Interviewer: The target is sporulation protein YqfC from Eubacterium.

Target sequence: MFNVDNEYDIPRDVINNECLCQITGRREVIVENYKRIKNISEEEIEVICKKYNIRVMGEKLIISYYNSDTMVIGGCVNEVLFC

Starting minibinder: SPAKERERYIIENLHKILLSAFLKANKKGRKVIRKVLLEFIEQHQEKKDKGEYYTVEDFEKLVEKYEKKFPDFAKVFKFIKEKNEEFKKELAKQ

This is the structural model for those sequences.
């Protein structure tokens, strides 16, 4: 059995092909490695990843951190869809 | 690349300025600042699509545009401009 992940410390498939999405309660969603933003409003933020989109739905949503490949979404989070 | 990392730093700090203004504003000011934030993000996405980097000058033009469009919110734009001047001084030290 070979262990490619241990040699590199970072799984290739996770880094190269996926957004990372961390949900903390109903208050915060961190999205990493997204490609572009499709939609932003107080009720919905949708981002485009390589193989799917992530749609965050809620109330009073605000982007509390932003750069070209990472965002943090705060507010009241009601639903996170992979679509 | 050093140029991409510099833009990342610039974008992060310009976003922080807008967020700080948003958190300090009243309800009406927040609606205006959301519009600025939305266009800021759209402008940055457009630059990415063209293979270009967003600059502090791009941000200054954006702020000036919204200041003219929303003259009743002068205190909001004064705060944003003051924070941008502080950031430009930090950027020049690098």
């Amino acid at each position: 059995m070979f262990n490619v992940d241990n040699e590199y410390d970072i799984p290739r498939d996770v880094i190269n092909n996926e957004c990372l999405c961390q949900i903390t309660g109903r208050r915060e969603v961190i999205v990493e490695n997204y490609k572009r933003i499709k939609n932003i409003s107080e009720e919905e933020i949708e981002v485009i990843c390589k193989k799917y989109n992530i749609r965050v739905m809620g109330e009073k949503l605000i982007i509390s951190y932003y750069n070209s490949d990472t965002m943090v979404i705060g507010g009241c989070v009601n639903e996170v869809l992979f679509c | 690349s050093p140029a991409k990392e510099r833009e990342r730093y610039i974008i992060e700090n310009l976003h922080k300025i807008l967020l700080s203004a948003f958190l300090k504003a009243n309800k009406k000011g927040r609606k205006v600042i959301r519009k600025v934030l939305l266009e800021f993000i759209e402008q940055h996405q457009e630059k990415k699509d063209k293979g270009e980097y967003y600059t502090v000058e791009d941000f200054e033009k954006l702020v000036e545009k919204y200041e003219k469009k929303f003259p009743d919110f002068a205190k909001v734009f004064k705060f944003i401009k003051e924070k941008n001047e502080e950031f430009k001084k930090e950027l020049a030290k690098q």

Every structure and outcome here is a computed prediction, untested by experiment.

What happens with the binder edit histidine 15 to isoleucine?

Designer: Predicted affinity decreases. His15, in the first helix, hydrogen-bonds to the backbone of target Ile63 and lies along Ile63 through Tyr66. Isoleucine cannot make that bond and touches only Tyr66. The start remains the running best.

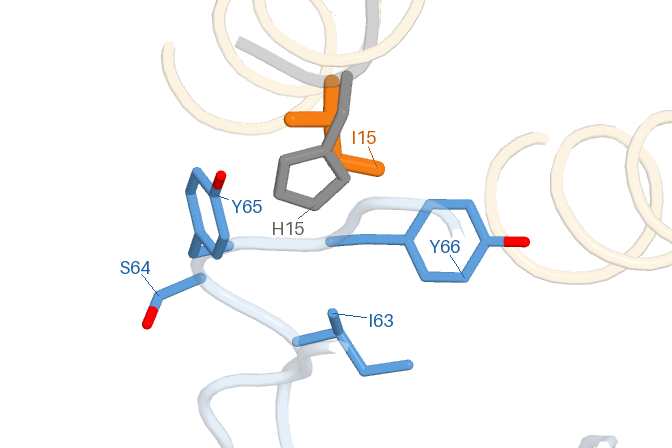
Histidine 15 to isoleucine, with the old side chain gray, the new one orange and target Ile63 through Tyr66 blue. Dashes in these pictures mark polar contacts in a single prediction; only those that persist from model to model count as bonds in the text.

Interviewer: What about isoleucine 11 to leucine, leucine 19 to alanine and glutamine 45 to methionine?

Designer: Predicted affinity barely moves, so none is kept. Leu11 shifts from target Tyr66 toward Ser68, and Ala19 loses target Ser64. In the second helix, Met45 trades a hydrogen bond to target Tyr66 for contact with Tyr34. Gains and losses may cancel.

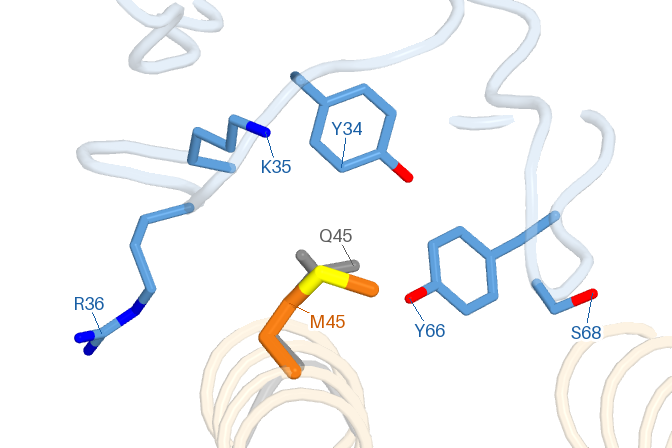
Glutamine 45 to methionine near target Tyr34, Arg36 and Tyr66, with the old binder overlaid on the new pose.

Interviewer: And leucine 19 to lysine?

Designer: Predicted affinity increases sharply, making this the running best. Lysine keeps leucine's contact with target Ser64 and adds a hydrogen bond to its backbone. Binder Leu37 also settles against target Ile40 and Ile63, so the benefit may extend beyond the new bond.

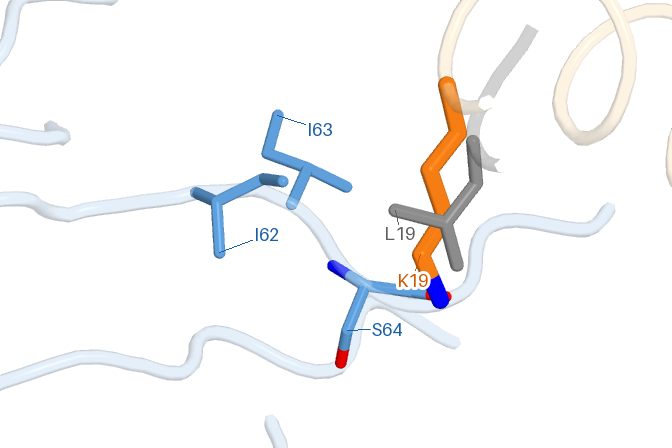
Leucine 19 to lysine beside target Ile62, Ile63 and Ser64.

Interviewer: What does glutamate 42 to asparagine do in the binder's second helix?

Designer: The design is more likely to bind, by the model, and the edit carries forward. Glutamate only grazes target Arg36 and Ile37. Asparagine rests against Arg36 and hydrogen-bonds to the Ile37 backbone, so a short, neutral amide seems to suit this strand.

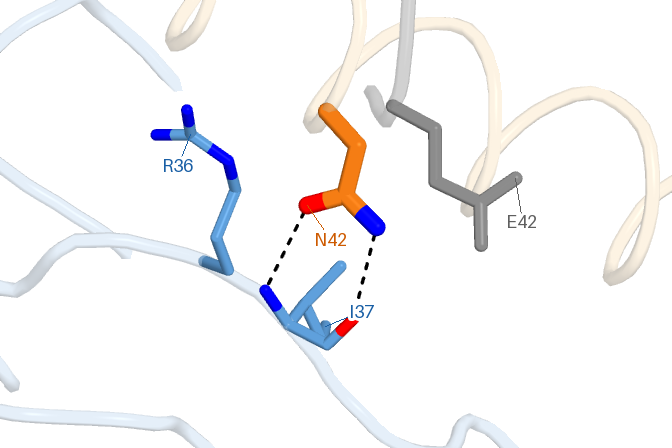
Glutamate 42 to asparagine beside target Arg36 and Ile37.

Interviewer: How about glutamate 12 to aspartate, isoleucine 41 to tyrosine and glutamate 46 to serine?

Designer: This step decreases predicted affinity. The shorter Asp12 loses hydrogen bonds to target Tyr65 and Asn67, and binder Arg8 and Ile11 also let go of Asn67. Tyr41 adds contact with target Ile40 and Ile63, while position 46 stays peripheral. The first helix's losses may be responsible, but no edit is isolated.

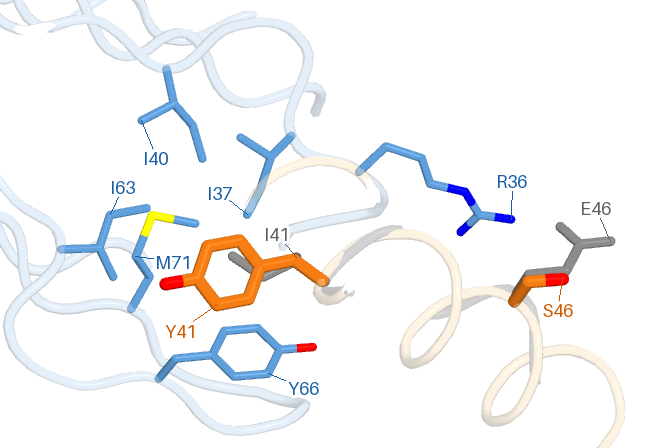
Isoleucine 41 to tyrosine and glutamate 46 to serine, with target Arg36, Ile40, Ile63 and Tyr66.

Interviewer: And arginine 8 to aspartate, arginine 34 to lysine and leucine 38 to glutamine?

Designer: By the model, that design is far less likely to bind. Asp8 gains hydrogen bonds to target Ser68, and Lys34 forms a salt bridge with target Glu42. However, binder positions 34, 37 and 38 all loosen from target Ile40. The polar gains probably cannot replace that hydrophobic cover.

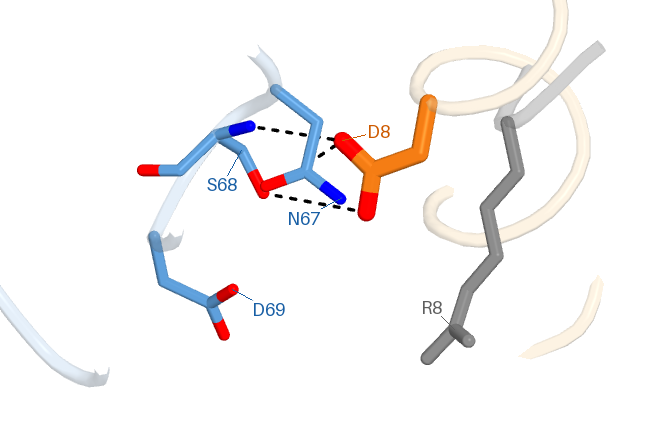
Arginine 8 to aspartate near target Asn67, Ser68 and Asp69.

Interviewer: What comes of lysine 19 to leucine, glutamine 45 to histidine and aspartate 49 to glutamate?

Designer: Predicted affinity holds about level, and the running best stands. Leu19 gives up the bond to target Ser64, His45 bonds to the backbone of target Tyr34 and Lys35, and Glu49 preserves the salt bridge with target Arg36. The histidine's bonds might offset losing lysine.

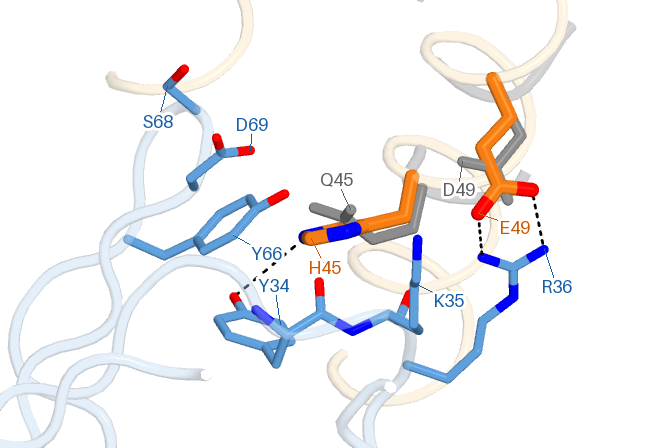
Glutamine 45 to histidine and aspartate 49 to glutamate, with target Tyr34, Lys35, Arg36 and Tyr66.

Interviewer: What about arginine 8 to threonine, isoleucine 33 to valine and arginine 34 to asparagine?

Designer: Together they increase predicted affinity, and all three join the running best. Thr8 leaves target Asn67, position 33 has no lasting contact either way, and Asn34 keeps only target Ile40. Binder Phe22 and Arg30 now lie against target Glu42, perhaps using room that Arg34 vacates. The credit belongs to the group.

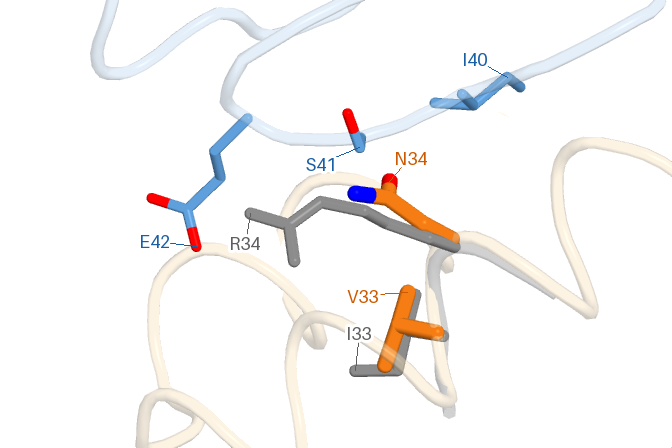
Arginine 34 to asparagine and isoleucine 33 to valine, with target Ile40, Ser41 and Glu42.

Interviewer: And lysine 19 to tyrosine?

Designer: The design is about as likely to bind, by the model, so lysine stays. Tyrosine still covers target Ile62 and Ser64 without the backbone hydrogen bond. That bond therefore looks dispensable when a large ring fills the site.

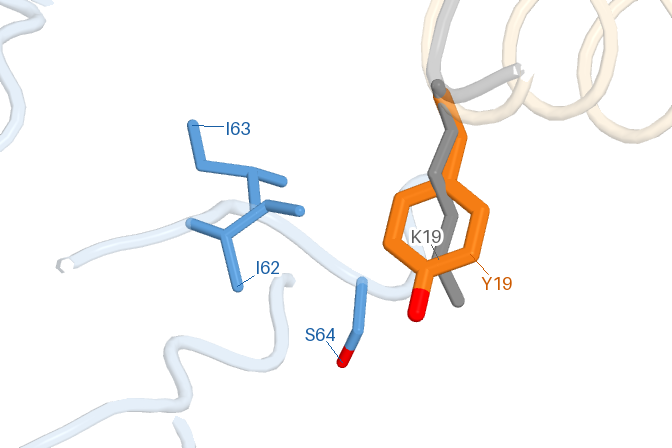
Lysine 19 to tyrosine beside target Ile62, Ile63 and Ser64.

Interviewer: How do glutamate 12 to lysine, arginine 30 to methionine and asparagine 34 to histidine fare?

Designer: Predicted affinity decreases. Lys12 loses target Tyr65, and uncharged Met30 cannot keep arginine's salt bridge to target Glu42, although His34 spreads across target Ile40, Ser41 and Glu42. The broken charge pair is one plausible cause.

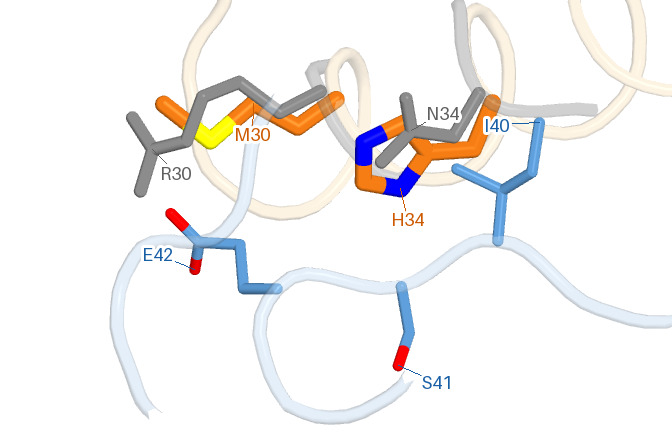
Asparagine 34 to histidine and arginine 30 to methionine, with target Ile40, Ser41 and Glu42.

Interviewer: What does isoleucine 41 to tyrosine do alone?

Designer: It leaves predicted affinity essentially unchanged and is not kept. Isoleucine touches target Ile37 and Tyr66, and the larger ring also reaches Ile40, Ile63 and Met71. Binder Leu37 loses Ile40 and Ile63, though, so tyrosine may simply take over a neighbour's job.

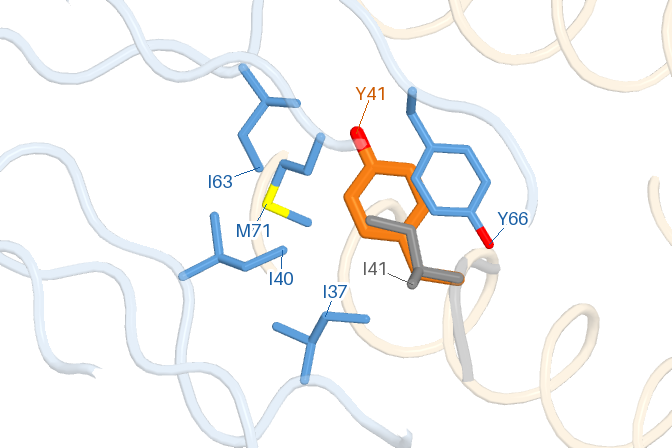
Isoleucine 41 to tyrosine among target Ile37, Ile40, Ile63, Tyr66 and Met71.

Interviewer: And glutamate 12 to leucine, leucine 23 to lysine and isoleucine 41 to alanine?

Designer: Modelled affinity stays much the same, as does the running best. Leu12 still touches target Tyr65 without the hydrogen bond, and Lys23 retains target Ile62. Ala41 keeps target Tyr66 but releases Ile37, which binder Leu38 and Asn42 now lean on, possibly compensating.

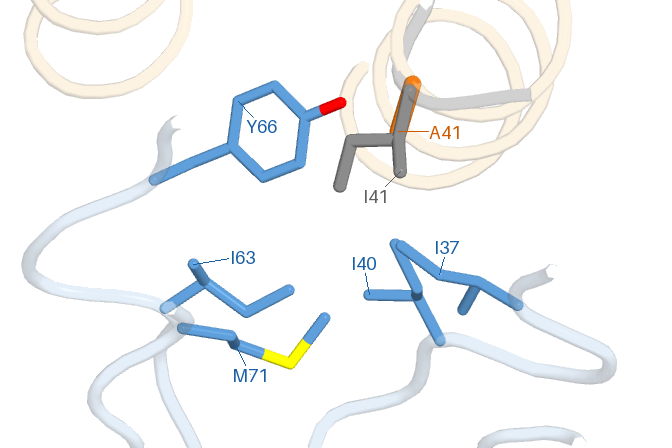
Isoleucine 41 to alanine, with target Ile37, Ile40 and Tyr66.

Interviewer: What about lysine 19 to isoleucine, leucine 38 to tyrosine and isoleucine 41 to tryptophan?

Designer: There is a large decrease in predicted affinity. Ile19 loses target Ser64, and Tyr38 abandons target Asn39 and Ile40. Trp41 reaches Ile40, but binder Leu37 loses it. Two bulky rings may fit poorly here, though their effect cannot be separated from the edit at 19.

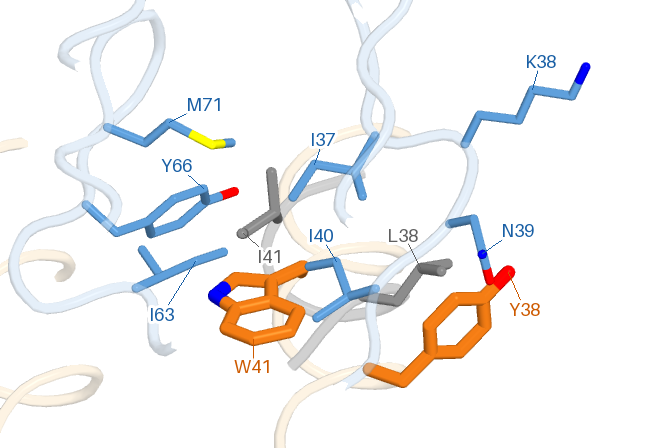
Isoleucine 41 to tryptophan and leucine 38 to tyrosine, with target Ile37 through Ile40, Ile63 and Tyr66.

Interviewer: How about arginine 30 to methionine, glutamate 46 to proline and aspartate 49 to alanine?

Designer: Binding becomes far less likely, by the model. Met30 and Ala49 remove the salt bridges to target Glu42 and Arg36, with methionine moving to target Lys60. Pro46 makes no lasting contact, but proline lacks the backbone hydrogen that helices rely on and may disturb the second helix. Any of these could contribute.

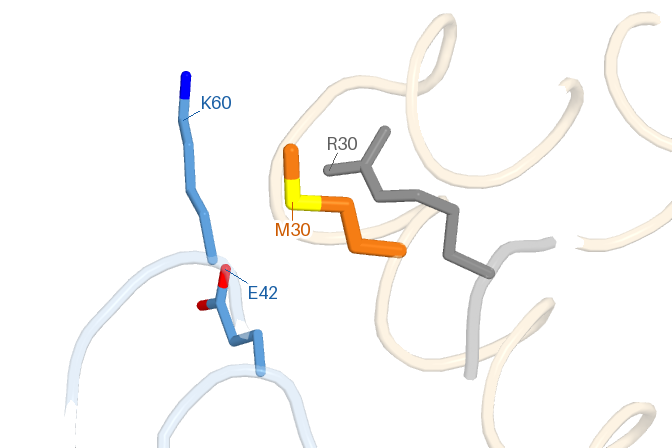
Arginine 30 to methionine with target Glu42 and Lys60.

Interviewer: And phenylalanine 40 to methionine?

Designer: Predicted affinity is little changed, so phenylalanine stays. Both side chains rest on target Tyr66 from the second helix, suggesting that a flexible hydrophobic chain can replace the ring. Binder His44 loses its bond to Tyr66, while binder Ile41 gains target Tyr34 and Met71.

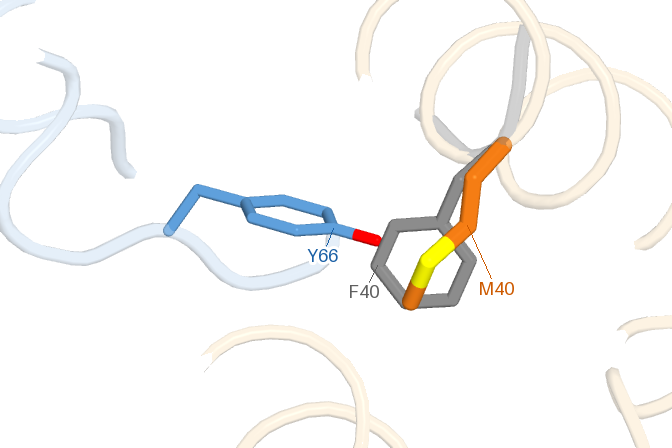
Phenylalanine 40 to methionine beside target Tyr66.

Interviewer: What happens with glutamate 12 to arginine?

Designer: The model finds binding about equally likely, and the edit is not kept. Arginine loses glutamate's packing and hydrogen bond with target Tyr65. That contact apparently matters little, which points to the other edits in the earlier step containing Lys12.

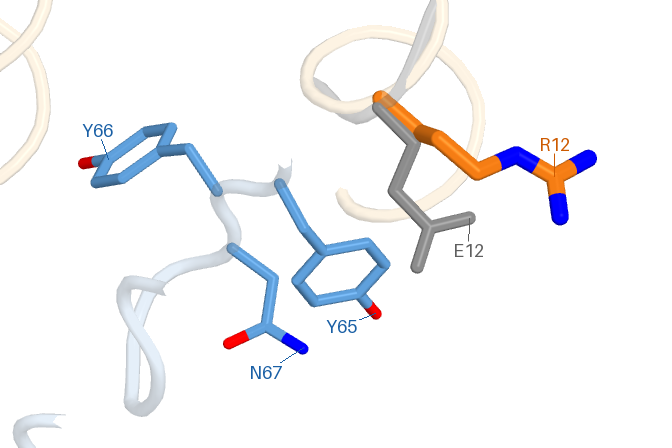
Glutamate 12 to arginine with target Tyr65, Tyr66 and Asn67.

Interviewer: Which design ranks best overall?

Designer: The one combining arginine 8 to threonine, leucine 19 to lysine, isoleucine 33 to valine, arginine 34 to asparagine and glutamate 42 to asparagine. Its predicted affinity is far above the start's, and the model is confident in its interface.

Its sequence: SPAKERETYIIENLHKILKSAFLKANKKGRKVVNKVLLEFINQHQEKKDKGEYYTVEDFEKLVEKYEKKFPDFAKVFKFIKEKNEEFKKELAKQ

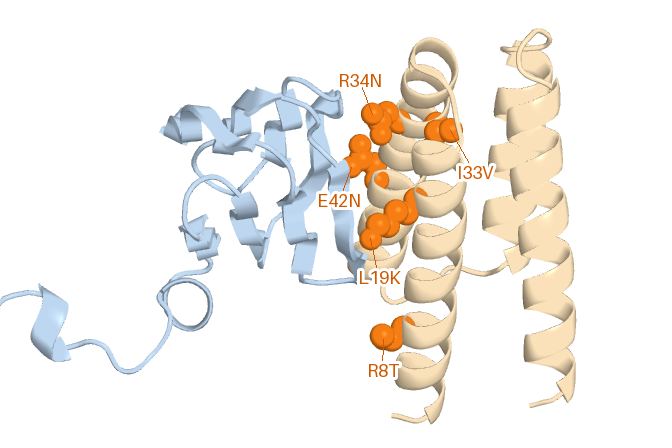
The whole final complex, with the target pale blue, the binder pale orange and side chains that differ from the start as orange spheres.

Interviewer: What does this target want from a binder?

Designer: The predictions favor hydrophobic cover on the target's strands, along with polar side chains that reach their backbone. Binder His15, Lys19 and Asn42 bond to the backbone of target Ile63, Ser64 and Ile37 respectively. Single edits support each choice, although tyrosine serves about as well at 19.

Binder Leu37 and Leu38 cover target Ile40, while binder Phe40, Ile41, His44 and Gln45 surround target Tyr66. Toward the ends of the second helix, positive Arg30 and negative Asp49 pair with target Glu42 and Arg36. Binder positions 12, 40 and 41 tolerate some variety.

The predictions disfavor isoleucine at binder position 15. Less certainly, since these edits come in groups, they also disfavor a polar or bulky replacement for Leu38, removal of the salt bridges, and proline within the second helix.